Side-chain edits in a minibinder designed against an aromatic ring-cleaving dioxygenase

The target was an aromatic ring-cleaving dioxygenase from Alphaproteobacteria.

Target sequence: MTDRTPAPRPLSEIASYHAHVYFDGAEPRERAAHLREQIAARFPVRLGQWHERAVGPHVAPMYQVAFDHDVFARLVPWLMLNHAGLSILIHPGTTSPRRDHLHDGMWIGRPRALLADRLPEHTDTPDQRGEVNTQPEATAVI

Starting minibinder sequence: MTDLELRDKFDKLDFKKMTEKEAEELYDEIKKHFPEEEAFQKLSKKEFVKIIKNNPKKEIFWQMQDYLPDVFIQ

Predicted structure:
Amino acid sequence: MTDRTPAPRPLSEIASYHAHVYFDGAEPRERAAHLREQIAARFPVRLGQWHERAVGPHVAPMYQVAFDHDVFARLVPWLMLNHAGLSILIHPGTTSPRRDHLHDGMWIGRPRALLADRLPEHTDTPDQRGEVNTQPEATAVI
Amino acid sequence: MTDLELRDKFDKLDFKKMTEKEAEELYDEIKKHFPEEEAFQKLSKKEFVKIIKNNPKKEIFWQMQDYLPDVFIQ
């Protein structure tokens, strides 16, 4: 009997994870801002920019949270309980960003459409969390 | 050149080997390719070169995140 499935992909392909917290409307925006503060206070993450409009593959305003494997088991269950009804995309960061978003992500709350053809199929360098930073506005380079 | 082709070119660069002049030329190329990306247009050439030269590759997108053309945003 021959094995018809490919070998499992190693976890080492994942350099980091992103959570994207979507908000569209004044009330969701307030909940998203409060959630961002709670995440910042509790987890060693890197907060991305707050986007007041749809950017990249995203179809609603959102912010991103980058984190490593060692945060995943604490942050993700915490978000399951505390997403406040917001949609959250969680995906791995590999050298295949289109696949990361379209096929290898998970959703907390209502899934949203993604314009994934705006993402490269391949990059030489996967997205990495880099340095922990929960105050990106205070540390932005001019 | 398409937006994704430019993104791929950027991804393949070895910034450690890049001279200051080469970084300036890269800035000009990106700015010319995305003339309507208001966020990137606010980033000066001097600031761009400083980010490229003073940061490891894994930090470069984070350091310029307020300015990224749309194709770079994930």

All structures and outcomes described here were predicted by computation, and none was measured in an experiment.

The first round combined K58N, in the binder's fifth helix, with D70N, in the loop after it. Lys58 had rested against the target's Gln128, while Asp70 had touched target Val55 and formed a salt bridge with Arg118. The variant scored above the starting design and became the template for further edits. Both asparagines kept the earlier packing and added hydrogen bonds to the target backbone, Asn58 at Gln128 and Asn70 at Gly56. These bonds may have outweighed the loss of the salt bridge and of backbone bonds elsewhere, although neither edit could be credited alone.

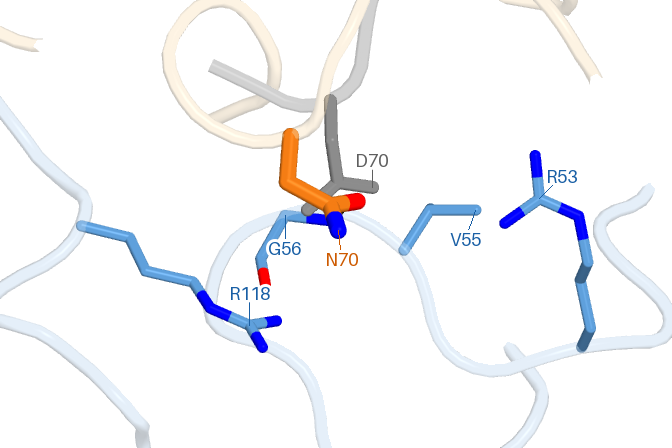
The D70N edit, with the old side chain in gray, the new one in orange, and target Arg53, Val55, Gly56 and Arg118 in blue. Each close-up shows one of several predicted models, with close polar atoms joined by dashes; the discussion ignores those that don't recur across predictions.

Round two paired A39D, in the third helix, with the reversion N70D. Ala39 had only grazed target Arg53, and Asn70 had contacted target Val55 and Gly56. Predicted binding was weaker, and the template was kept. Asp39 formed a salt bridge with Arg53, but Asp70 lacked the hydrogen bond to Gly56. Restoring a charge in the loop may have cost more than the new ion pair returned, though this round could not separate the two.

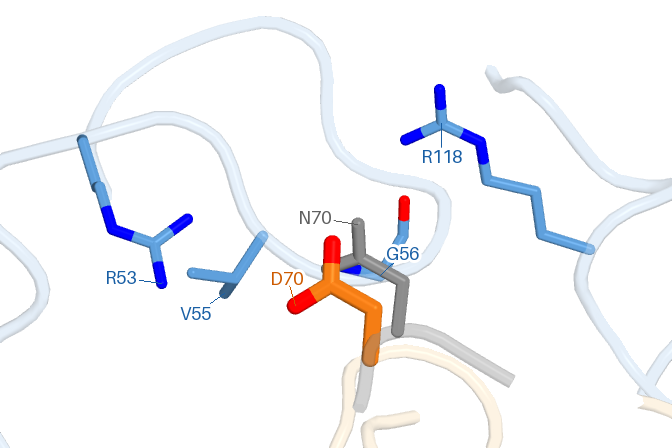
The N70D edit beside target Arg53, Val55, Gly56 and Arg118.

In round three, L4I altered a first-helix leucine that lay against target Pro120. The variant was a far poorer predicted binder than the template. It could not be placed reliably on the target, so its contacts were unknown. Isoleucine branches closer to the backbone than leucine, which may have suited the helix or the target surface less well.

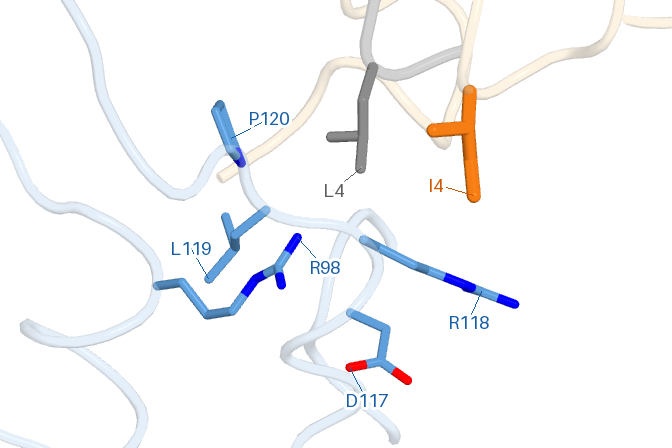
The L4I edit near target Arg118, Leu119 and Pro120.

Round four introduced K12N in the same helix, where Lys12 had formed a salt bridge with target Asp124. This design scored far below the template. Asn12 touched Asp124 and bonded to its backbone, but binder Asp11 lost its own bond there, and binder Leu4 left target Pro120. A neutral amide apparently could not replace the charge pairing that helped position this helix.

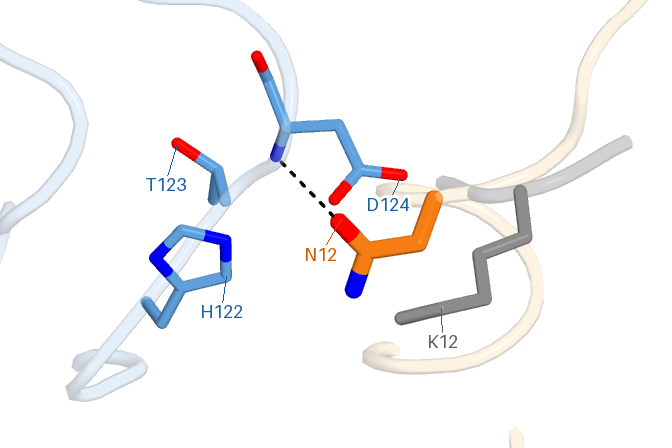
The K12N edit with target His122, Thr123 and Asp124.

The edit in round five was E47D, at a fourth-helix glutamate that had scarcely reached target Ile142. It outperformed the template in silico and was carried forward. Asp47 settled against Ile142. Since the charge was unchanged, the gain probably came from a shorter, less flexible side chain fitting more closely.

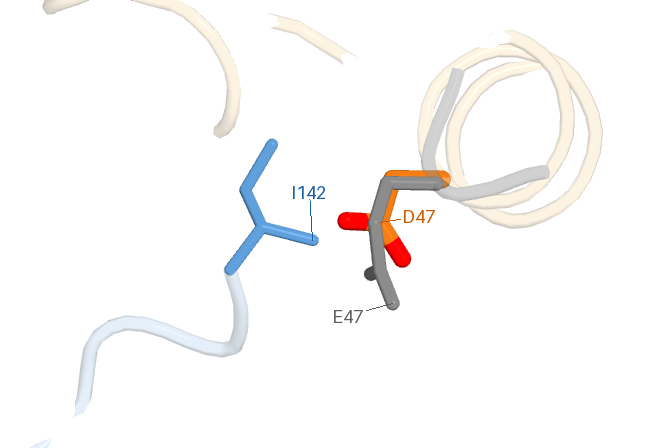
The E47D edit next to target Ile142.

Round six joined M64R, in the fifth helix, to I73N, in the terminal loop. Met64 had made marginal contact with target Ile142, whereas Ile73 had lain against target Val55 and Gly56. Predicted binding was much weaker than for the template, and both edits were dropped. No dependable bound arrangement emerged. Each edit exchanged a hydrophobic side chain for a polar one, and either could have disturbed the interface or the binder's own packing.

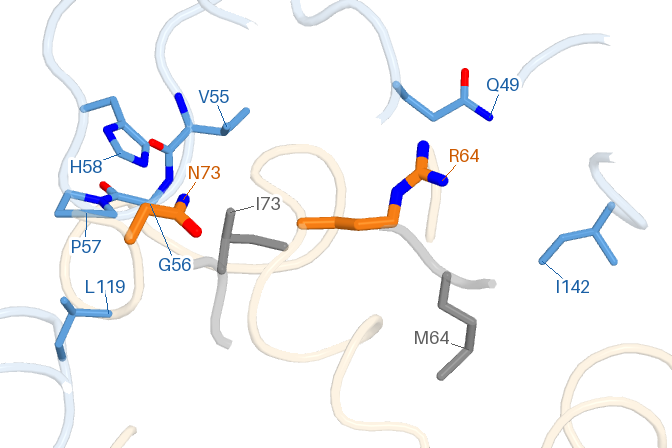
The I73N and M64R edits laid onto the earlier design's pose, with target residues including Val55, Gly56 and Ile142.

In round seven, Q63D replaced a fifth-helix glutamine in contact with target Val141. The variant underperformed the template by a wide margin in silico, and its position on the target was uncertain. A short, charged side chain was plausibly a poor partner for valine, and aspartate also tends to destabilize the middle of a helix.

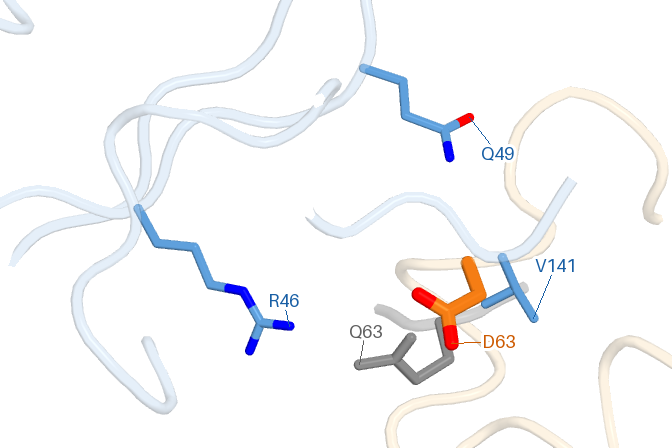
The Q63D edit among target Arg46, Gln49 and Val141.

Round eight tested N70D alone, at the loop asparagine that bonded to the backbone of target Gly56. The result was a poorer predicted binder, so Asn70 stayed. Asp70 kept that bond, touched target Val55 and Gly56, and regained the salt bridge with Arg118. The contacts therefore did not explain the decline, although the cost of stripping water from a carboxylate might have contributed.

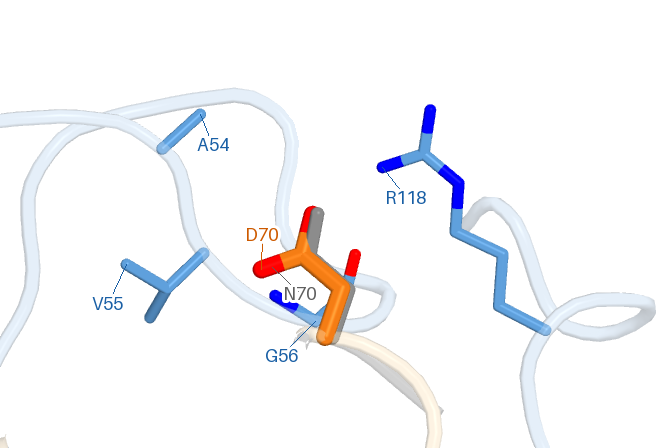
The N70D edit with target Ala54, Val55, Gly56 and Arg118.

Round nine applied L4I to a template that now carried Asp47, with Leu4 still against target Pro120. The variant scored below the template and was set aside. This time Ile4 was modelled against target Leu119 and Pro120, but binder Asp11 lost its contacts with target Asp124. The altered branching may have shifted the first helix, gaining local packing at the expense of contacts farther along.

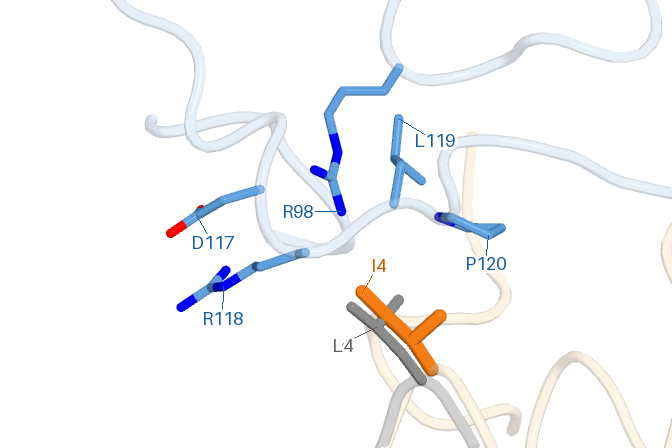
The L4I edit with target Arg98, Asp117, Arg118, Leu119 and Pro120.

Round ten made L4K at the same position, replacing the leucine that faced target Pro120. Predicted binding became far weaker, and the template was retained. The complex was too uncertain for contacts to be read. Lysine presumably brought a charge to a patch that favored a nonpolar partner.

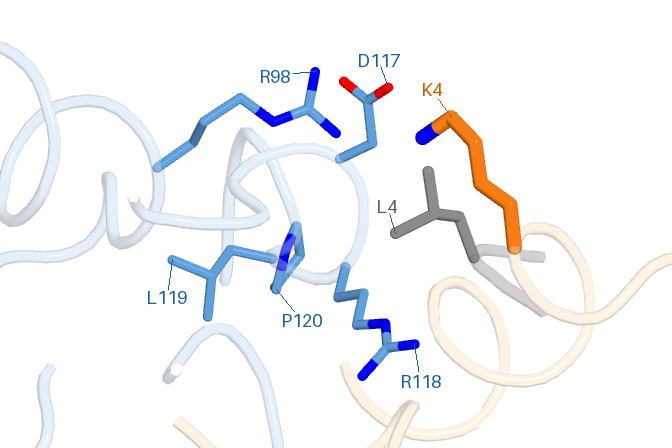
The L4K edit near target Arg118, Leu119 and Pro120.

In round eleven, D47G changed the fourth-helix aspartate that leaned on target Ile142. The design fell far below the template in score. Gly47 made no consistent contact with the target, and binder Ile51 moved from Ile142 to target Val141. The missing side chain and the flexibility of glycine within a helix were both likely contributors.

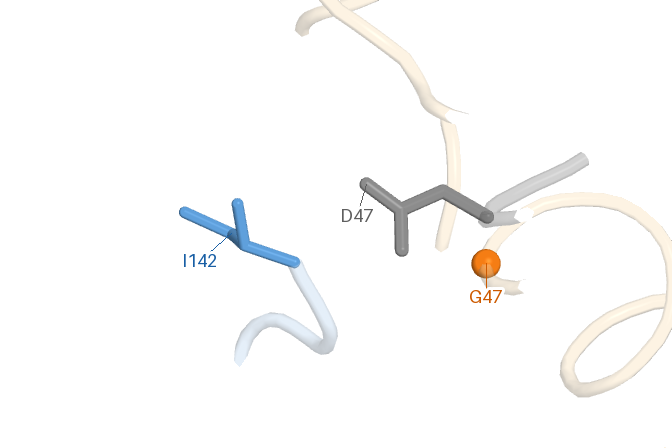
The D47G edit beside target Ile142.

Round twelve examined E59D, at a fifth-helix glutamate that formed a salt bridge with target Arg46. In silico, the variant greatly underperformed the template. Asp59 preserved the bridge, and new contacts appeared around target Thr139 to Val141, but binder Arg7 and Asp11 lost contacts with target Pro120, Thr123 and Asp124. Holding the ion pair with a shorter side chain may have drawn the binder out of its earlier alignment.

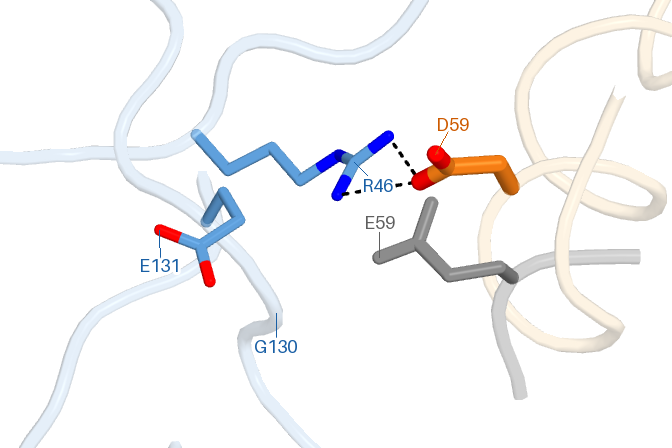
The E59D edit with target Arg46, Gly130 and Glu131.

Two fifth-helix edits, N58K and D66N, made up round thirteen. Asn58 had bonded to the backbone of target Gln128, and Asp66 had touched target Gln49. Together they gave a much poorer predicted binder than the template, with no trustworthy placement on the target. Losing the asparagine's hydrogen bond or making the helix more positive near target arginines could have been responsible, but the two effects were not separable.

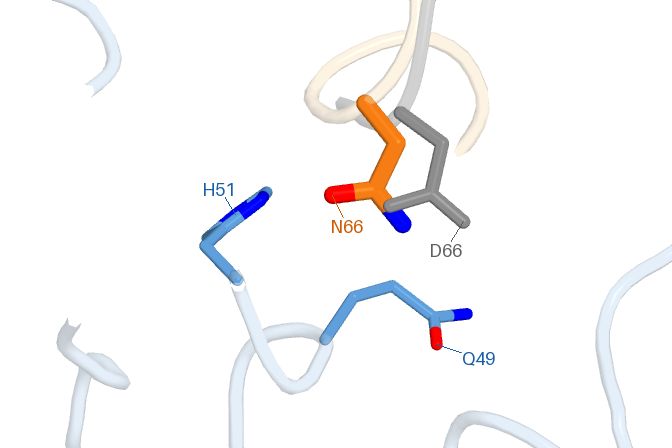
The D66N edit laid onto the earlier design's pose, beside target Gln49 and His51.

Round fourteen tried A39D alone, at the third-helix alanine that brushed target Arg53. Predicted binding was stronger, and this variant became the template. Asp39 had no persistent target contact, so no direct interaction explained the gain. Elsewhere, binder Leu4 reached target Leu119, binder Trp62 bonded to the backbone of target Arg129, and binder Pro69 met target Val55, while binder Arg7 and Gln65 lost contacts. Longer-range attraction to Arg53 may have adjusted the fit. The result also suggested that N70D had been the liability in round two.

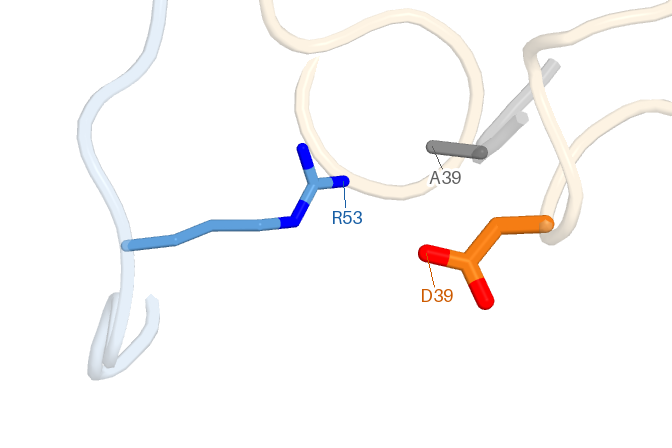
The A39D edit with target Arg53.

In round fifteen, D47F placed an aromatic ring in the fourth helix, where aspartate had contacted target Ile142. The variant scored far below the template, and its binding mode was unresolved. Although isoleucine is hydrophobic, this position seemed to favor a compact polar side chain, and phenylalanine may have been too bulky.

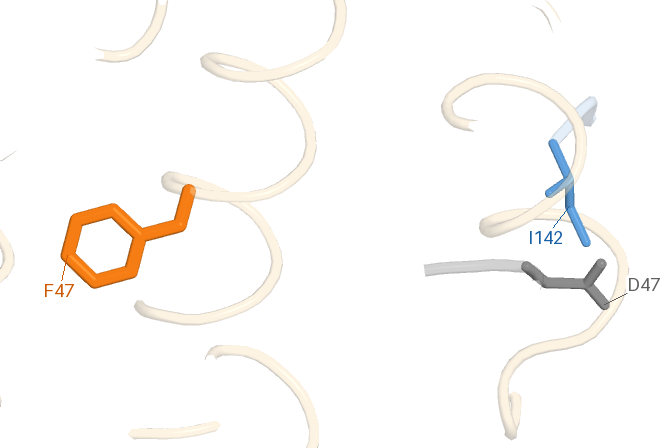
The D47F edit laid onto the earlier design's pose, next to target Ile142.

Round sixteen introduced N70S at the loop residue bonded to the backbone of target Gly56. The serine variant was a far poorer predicted binder and was not kept. Ser70 maintained the bond, but the contacts that binder Leu4, Trp62 and Pro69 had gained in round fourteen disappeared, while others formed at binder Gln65 and Tyr67. The bond alone was evidently insufficient, and the reach of asparagine may have helped set the spacing of the loop.

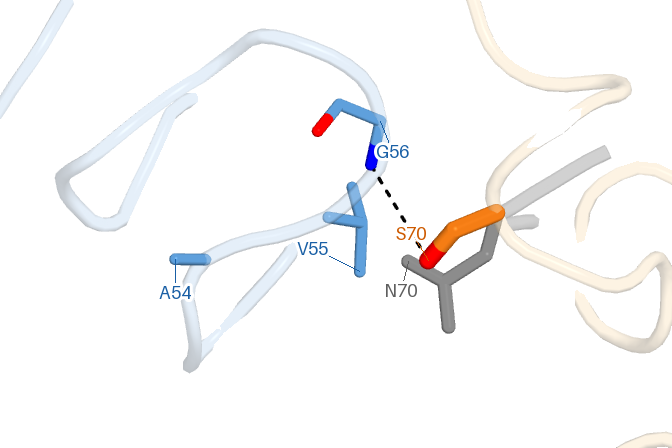
The N70S edit beside target Ala54, Val55 and Gly56.

In round seventeen, E59R replaced the fifth-helix glutamate paired with target Arg46. Predicted binding was far weaker than for the template, and no reliable complex was obtained. The edit probably turned attraction to Arg46 into repulsion. Taken with E59D, it suggested that both the charge and the length of glutamate mattered.

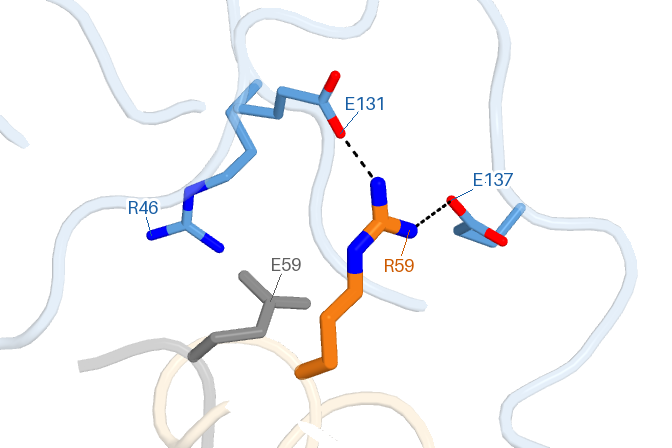
The E59R edit with target Arg46, Glu131 and Glu137.

The best design was the template from round fourteen, which carried A39D, E47D, K58N and D70N. It scored far above the starting design, and its interface was predicted with confidence.

Final minibinder sequence: MTDLELRDKFDKLDFKKMTEKEAEELYDEIKKHFPEEEDFQKLSKKDFVKIIKNNPKNEIFWQMQDYLPNVFIQ

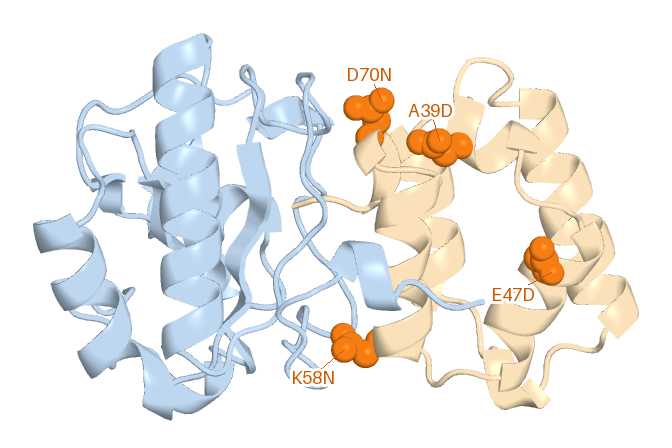
The whole final complex, with the target in pale blue, the binder in pale orange and the side chains that differ from the start as orange spheres.

Overall, the predictions favored a binder whose fifth helix offered a full-length glutamate at position 59 to target Arg46, and glutamine rather than aspartate at position 63 to target Val141. Binder Asn58 bonded to the backbone of target Gln128, although its contribution was never isolated. Binder Trp62 lay against target Arg46, Gln64 and Ala66, and binder Gln74 made backbone hydrogen bonds to target His20, His58 and His101. Both appeared central, but neither was edited.

Around this core, the predictions preferred a neutral asparagine at binder position 70 beside target Gly56, leucine at position 4 against target Leu119 and Pro120, and a compact aspartate at position 47 against target Ile142. They also favored lysine at position 12 and aspartate at position 39, though neither held a steady contact in the final model. The changes to avoid were altered branching or charge at position 4, glycine or an aromatic ring at 47, shortening or charge reversal at 59, aspartate or serine at 70, and polar replacement of binder Met64 and Ile73 together. An added salt bridge or a preserved hydrogen bond did not ensure stronger predicted binding, which seemed to depend on side chains whose length and shape let the rest of the interface stay in place.